Scientist: The starting design is a nanobody against a bacterial Sel1 repeat family protein, with both chains numbered sequentially.

Target: MILADYIAGEEANQRGDRQTAFQEFYAAAQKGDGRAYGKLGSMYLYGLGTKKDYHQAYIWFHMGYLTGERESERFRDAASSMMNRKEYLKAVDAAEIQRVKLNLGTEPPQQMPPKPNR

Starting design: QVQLQESGGGLVQAGGSLRLSCAASEHIFSTYDMGWFRQAPGKEREFVAAISRIFGIVYYADSVKGRFTISRDNAKRTQYLQMSSLKPEDTAVYYCAASRDFLGFVPGSDIDYWGQGTQVTVSS

Computed backbone of the complex, before any changes:
Amino acid sequence: MILADYIAGEEANQRGDRQTAFQEFYAAAQKGDGRAYGKLGSMYLYGLGTKKDYHQAYIWFHMGYLTGERESERFRDAASSMMNRKEYLKAVDAAEIQRVKLNLGTEPPQQMPPKPNR
Amino acid sequence: QVQLQESGGGLVQAGGSLRLSCAASEHIFSTYDMGWFRQAPGKEREFVAAISRIFGIVYYADSVKGRFTISRDNAKRTQYLQMSSLKPEDTAVYYCAASRDFLGFVPGSDIDYWGQGTQVTVSS
């Protein structure tokens, strides 16, 4: 179930079990749990529980951006800055494929201000 | 102006627990990723734990994984290091640290701000 995967990922994250955290956040993200997108993107960006991968980081931060997670845009752009033009264009194409798989819109929701981090 | 201020150090028996606190200025807490280092007498300062500001991804040194937990309290602008199952080899001065880049806590990266340190002593 989507909720169980994300919760297991966060529990693993808190105890420092990076491989389990990555696997569970990956599963949650593939099932459309938007809470996992930015976390998964971060794990690819830093190489935590997985090999560092700017291509995958771009994709998942873009998914976070499309769900209205405003910080994901900045992190997506940071990932893109680490790629050459050819790599970037491949990541853009892959992100479009992932967007369609997840049935996300082409733009973020026109939305409320981000909630304060509490 | 105090940028980072640690508290909670002290003397504890092996197997015991302590919680360290690091209060940060608003600017540091809202802009920087935070973490902990430690330094035992005669040894180099070593990484202990870090937590990313936005997505809450945590990272621990292998020597403390499973025993220490890092967390943040946004309302108090404070990070915590909960230490349990303490061993004599955990004896050190513990430093709060802040970096603009989460990778700044991985070896070979720069730390932008350091606290003054708090002593933790674990007796047999």
């Amino acid at each position: 179930m989507i909720l169980a995967d994300y919760i297991a990922g966060e529990e693993a994250n808190q105890r420092g079990d990076r491989q389990t955290a990555f696997q569970e956040f990956y599963a949650a993200a593939q099932k459309g749990d938007g809470r996992a997108y930015g976390k998964l993107g971060s794990m690819y960006l830093y190489g935590l529980g997985t090999k560092k991968d700017y291509h995958q980081a771009y994709i998942w931060f873009h998914m976070g951006y499309l769900t209205g997670e405003r910080e994901s845009e900045r992190f997506r752009d940071a990932a893109s800055s680490m790629m050459n033009r050819k790599e970037y264009l491949k990541a853009v194409d892959a992100a479009e494929i992932q967007r369609v798989k997840l049935n996300l819109g082409t733009e973020p929701p026109q939305q409320m201000p981000p909630k304060p981090n509490r | 102006q105090v940028q980072l201020q640690e508290s909670g150090g002290g003397l504890v028996q092996a197997g015991g627990s302590l919680r360290l606190s690091c209060a940060a200025s608003e600017h540091i807490f809202s802009t920087y990723d935070m973490g902990w280092f430690r330094q035992a007498p005669g040894k180099e300062r070593e990484f202990v734990a870090a937590i990313s500001r936005i997505f809450g991804i945590v990272y621990y040194a292998d020597s403390v994984k499973g025993r220490f937990t890092i967390s943040r309290d946004n309302a108090k602008r404070t990070q915590y290091l909960q230490m349990s199952s303490l061993k004599p080899e955990d004896t050190a001065v513990y430093y709060c640290a802040a970096s603009r880049d989460f990778l700044g806590f991985v070896p070979g990266s720069d730390i932008d701000y350091w606290g003054q340190g708090t002593q933790v002593t674990v007796s047999s």

How does it sit?

Colleague: All structures and binding effects here are computed, not measured. In CDR2, F55 nestles among target G38, K39, F61, E69 and F75, while the backbone at G56 and V58 hydrogen-bonds to target N13. In CDR3, F102 and L103 rest against target Y46.

Scientist: What do R53->E, V58->T and L103->F do together?

Colleague: Predicted affinity falls sharply, and the variant has no reliable pose. Binder R53 sat near target R74, so reversing its charge looks sensible, but V58's contact with target N13 and L103's with Y46 are altered too. No single mutation can be blamed.

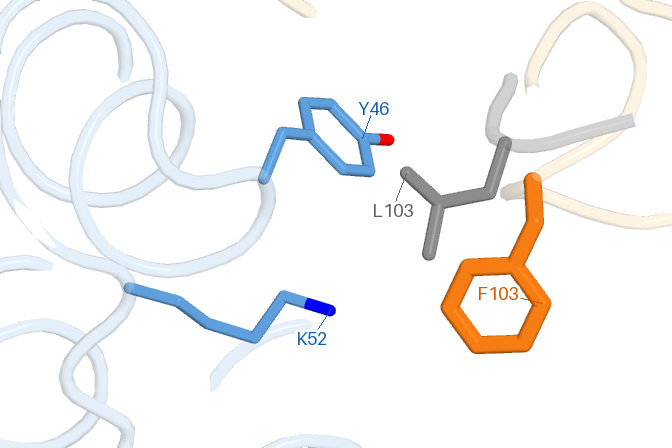
L103->F is overlaid on the earlier pose near target Y46 and K52, with the old side chain gray, the new one orange and target residues blue. The close-ups each come from a single predicted structure, whose polar contacts are dashed; only those that persist from model to model count as bonds in the text.

Scientist: And F55->H, V58->I, Y59->K and L103->E?

Colleague: The modelled interaction is about as strong, so the starting design remains the running best. H55 keeps a ring in the pocket and hydrogen-bonds to target S42, E69 and S72. I58 adds target Q14, and E103 forms a salt bridge with target K52. K59, however, only grazes target R18 and L48, where tyrosine packed. Gains and losses may cancel.

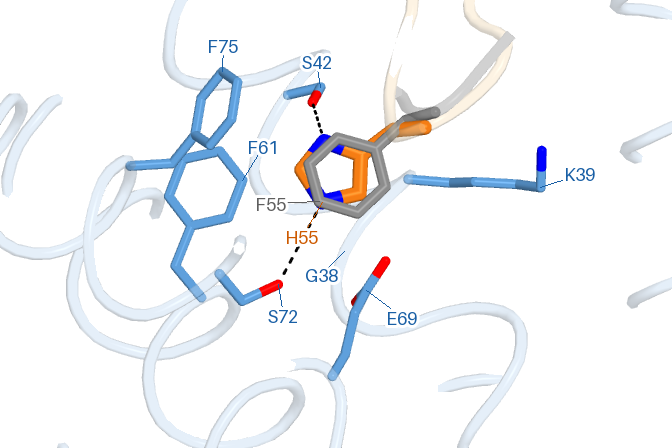
F55->H is shown with target G38, K39, S42, F61, E69, S72 and F75.

Scientist: What about R53->I, F55->S and F102->L?

Colleague: That variant ranks far lower, with no dependable placement. It removes the binder's rings beside target F61, F75 and Y46. Serine probably leaves F55's pocket underfilled, though the mutations aren't separated.

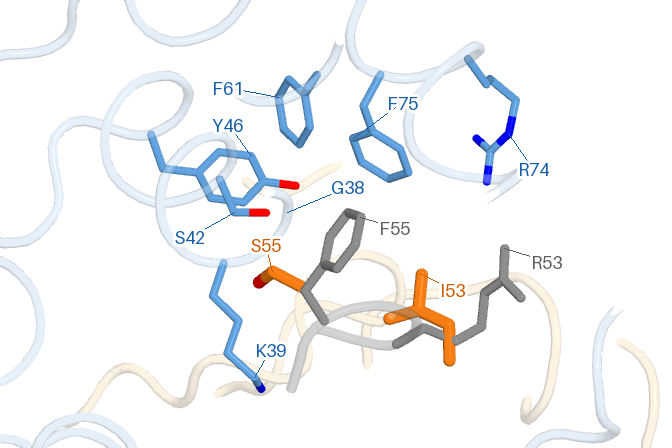
F55->S and R53->I are overlaid on the earlier pose near target K39, F61, R74 and F75.

Scientist: Suppose we take R53->K, F55->L, Y59->R and L103->F.

Colleague: Predicted affinity decreases steeply, and the pose is uncertain. Leucine is hydrophobic but lacks F55's flat face, and R59 would bring positive charge toward target R18. Either could contribute.

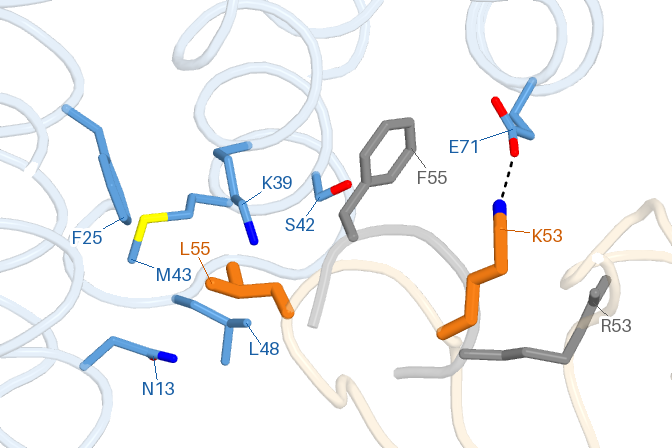
F55->L and R53->K are shown with target N13, K39, M43, L48 and E71.

Scientist: How does Y59->W fare alone?

Colleague: It ranks about level and isn't kept. Tyrosine touches target R18 and L48, whereas tryptophan keeps only L48. The larger ring seems to fit without adding anything.

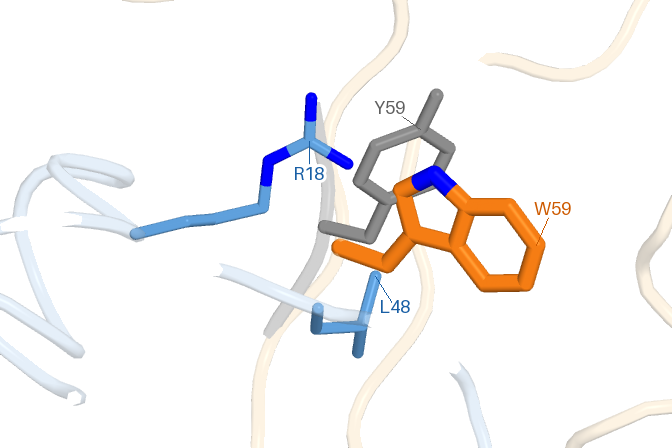
Y59->W is shown with target R18 and L48.

Scientist: And L103->S alone?

Colleague: Predicted affinity rises, making this the running best. Leucine lay against target Y46, and serine hardly reaches it, so the contacts don't explain the gain. Perhaps this position is partly exposed and suits a polar side chain.

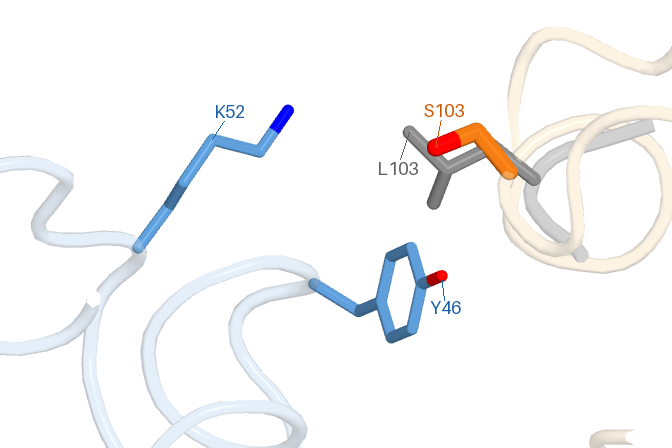
L103->S is shown with target Y46 and K52.

Scientist: From there, what does V58->G do?

Colleague: The modelled interaction gets much weaker, and no trustworthy pose emerges. Valine lay against target N13 and Q14, with its backbone bonded to N13. Glycine could still make that bond, but it has no side chain to pack and likely leaves the strand too flexible.

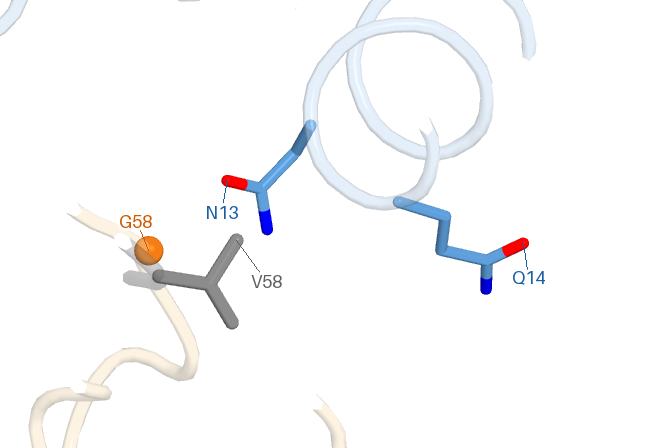
V58->G is shown with target N13 and Q14.

Scientist: What about S30->L, G56->T and Y59->W?

Colleague: This variant ranks lower. Binder position 30, in CDR1, makes no lasting contact either way. T56 keeps the backbone bond to target N13 and adds a hydrogen bond to K39, while W59 again loses target R18. Since tryptophan was neutral earlier, suspicion falls on the others. Threonine may strain a turn that suits glycine.

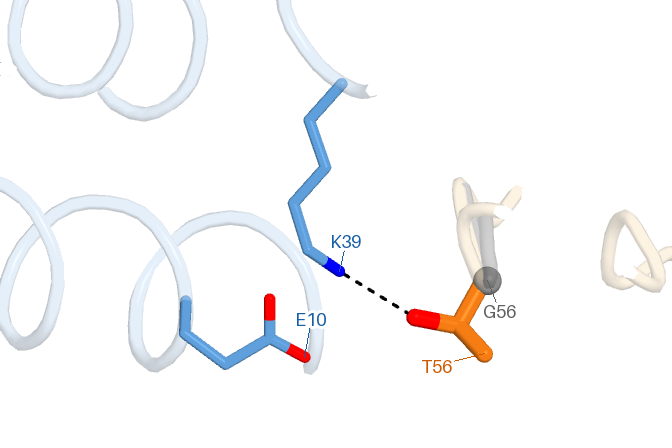
G56->T is shown with target E10 and K39.

Scientist: And F55->Q, G56->Q, I57->Q and V58->Y?

Colleague: Predicted affinity falls a long way, leaving the placement unresolved. This rewrites the stretch that fills the pocket, leans on target K39 and bonds to N13. Flexible, polar glutamines probably replace that packing poorly.

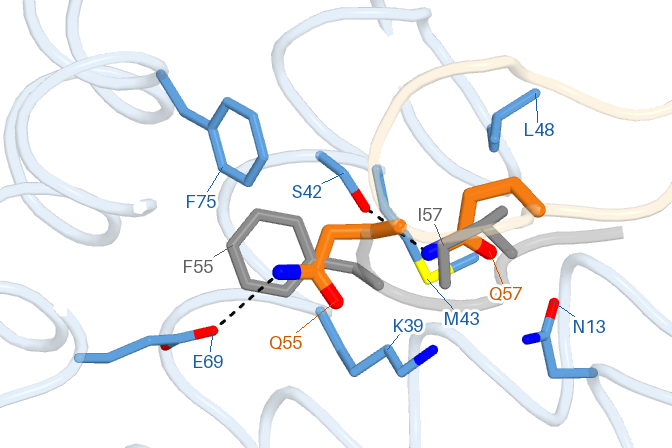
F55->Q and I57->Q are shown with target N13, K39, M43, E69 and F75.

Scientist: How about S99->A, S103->K and V106->I in CDR3?

Colleague: Predicted affinity increases, and all three pass into the running best. K103 lies against target Y46, which serine only brushed, and I106 firms up valine's faint contact with target Y46 and L48. Position 99 has no persistent contact before or after. Better coverage of this patch is a plausible cause, with lysine offering a hydrocarbon stem and a polar tip.

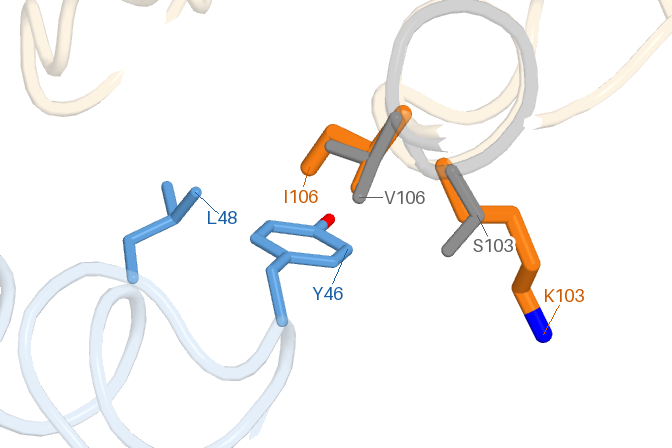
V106->I and S103->K are shown with target Y46 and L48.

Scientist: What follows from I54->V, I57->M, P107->E and D110->G?

Colleague: The modelled interaction gets stronger, and this becomes the running best. V54 keeps isoleucine's contacts with target E71 and F75. M57 retains target K39 and M43 and also reaches N13 and F25, plausibly because it is longer and more flexible. E107 just skims target K52, G110 makes no stable contact, and binder R53 gains a salt bridge with target E71. The credit belongs to the set.

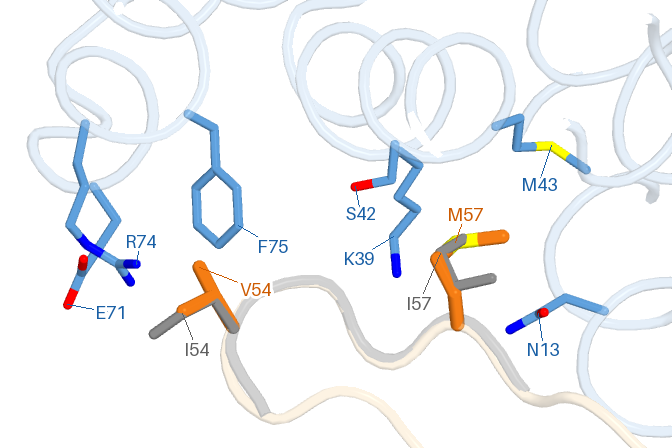
I57->M and I54->V are shown with target N13, K39, M43, E71 and F75.

Scientist: And G56->S, Y59->L, F102->N and I106->P?

Colleague: Down goes predicted affinity, by a wide margin. S56 keeps the bond to target N13, but L59 loses target L48. Binder positions 102, 103 and 106 all let go of target Y46, and F55 loses target E69. Binder K65 gains a hydrogen bond to target G16's backbone, yet releasing CDR3's hold probably costs more.

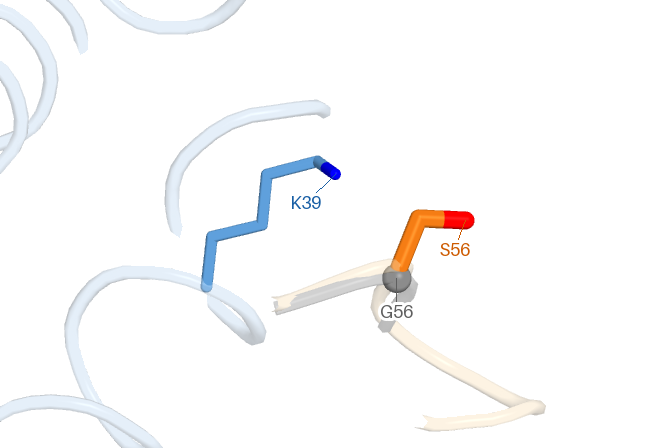
G56->S is shown with target K39.

Scientist: What does F55->E do by itself?

Colleague: It ranks far lower, without a credible pose. Phenylalanine filled the space by target G38, K39, F61 and F75. Glutamate would put a charge there, near target E69, and K39 apparently cannot compensate. This isolates binder position 55 as critical.

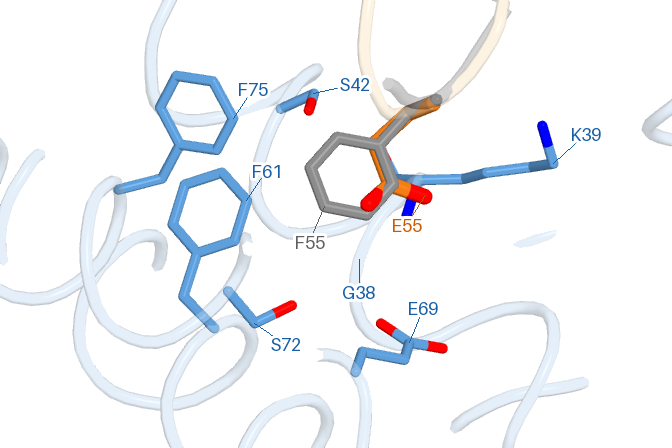
F55->E is shown with target G38, K39, F61, E69 and F75.

Scientist: And R53->D, F55->K, K103->Y and I106->L?

Colleague: The modelled interaction becomes far weaker, and the pose is in doubt. Aspartate cannot keep R53's salt bridge with target E71, lysine replaces the pocket's ring, and the other mutations alter contacts with target Y46. Losing the ring is a likely cause, though not isolated here.

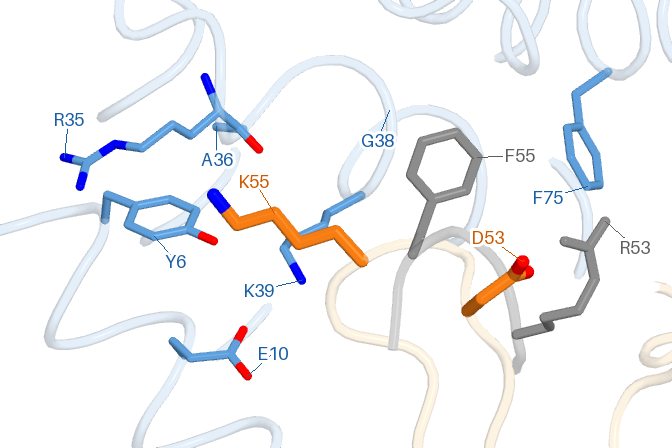
F55->K and R53->D are overlaid on the earlier pose near target E10, R35, G38, K39 and F75.

Scientist: What about R53->L, V54->F, F55->Y and V58->I?

Colleague: Predicted affinity holds about steady, so the running best stays. Y55 keeps most of the pocket contacts and hydrogen-bonds to target S72, while F54 still meets target E71 and F75. L53 gives up the salt bridge, I58 keeps its backbone bond but packs only against target Q14, and binder Y60 loses its bond to Q14. Again, a ring at 55 seems to be tolerated.

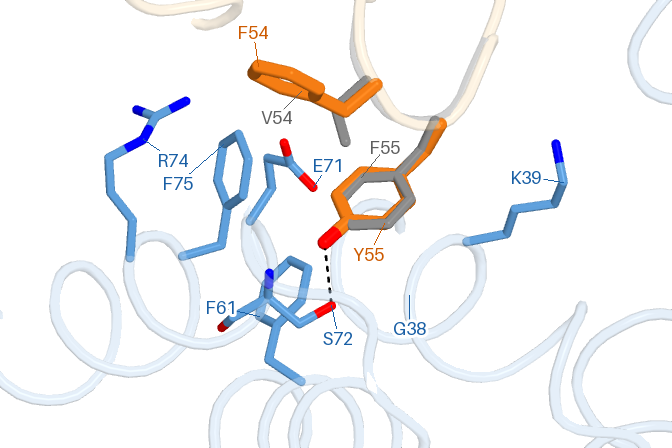
F55->Y and V54->F are shown with target G38, K39, F61, E71, S72 and F75.

Scientist: Which design is best overall?

Colleague: The one carrying I54->V, I57->M, S99->A, L103->K, V106->I, P107->E and D110->G. It ranks far higher than the start, with a confidently predicted interface.

Final design: QVQLQESGGGLVQAGGSLRLSCAASEHIFSTYDMGWFRQAPGKEREFVAAISRVFGMVYYADSVKGRFTISRDNAKRTQYLQMSSLKPEDTAVYYCAAARDFKGFIEGSGIDYWGQGTQVTVSS

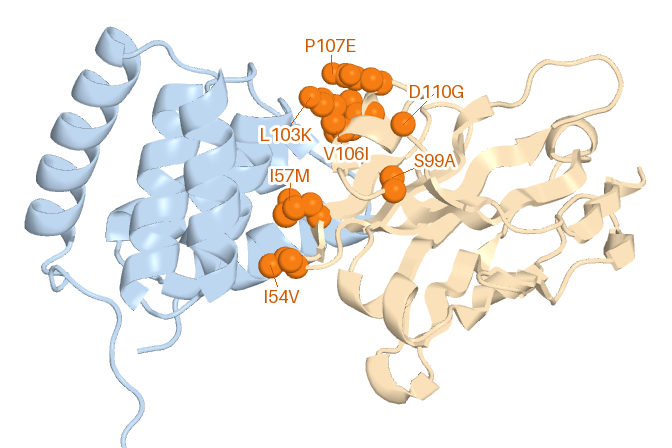
The final complex has the target pale blue, the binder pale orange and the side chains that differ from the start as orange spheres.

Scientist: So what does this target want from a binder?

Colleague: The predictions favor an aromatic ring at binder position 55, against target G38, K39, F61 and F75. Phenylalanine serves, histidine and tyrosine are tolerated in combinations, and every variant without a ring there ranks far lower. They also favor glycine at 56, methionine at 57 reaching target F25 and M43, valine or isoleucine at 58 beside target N13 and Q14, and an aromatic at 59 by target L48. In CDR3, they favor covering target Y46 with F102, K103 and I106, although some of these preferences rest only on combined mutations.

They disfavor charge at 55, glycine at 58 and uncovering target Y46. Extra hydrogen bonds or salt bridges do not guarantee higher predicted affinity, so preserve the packing first.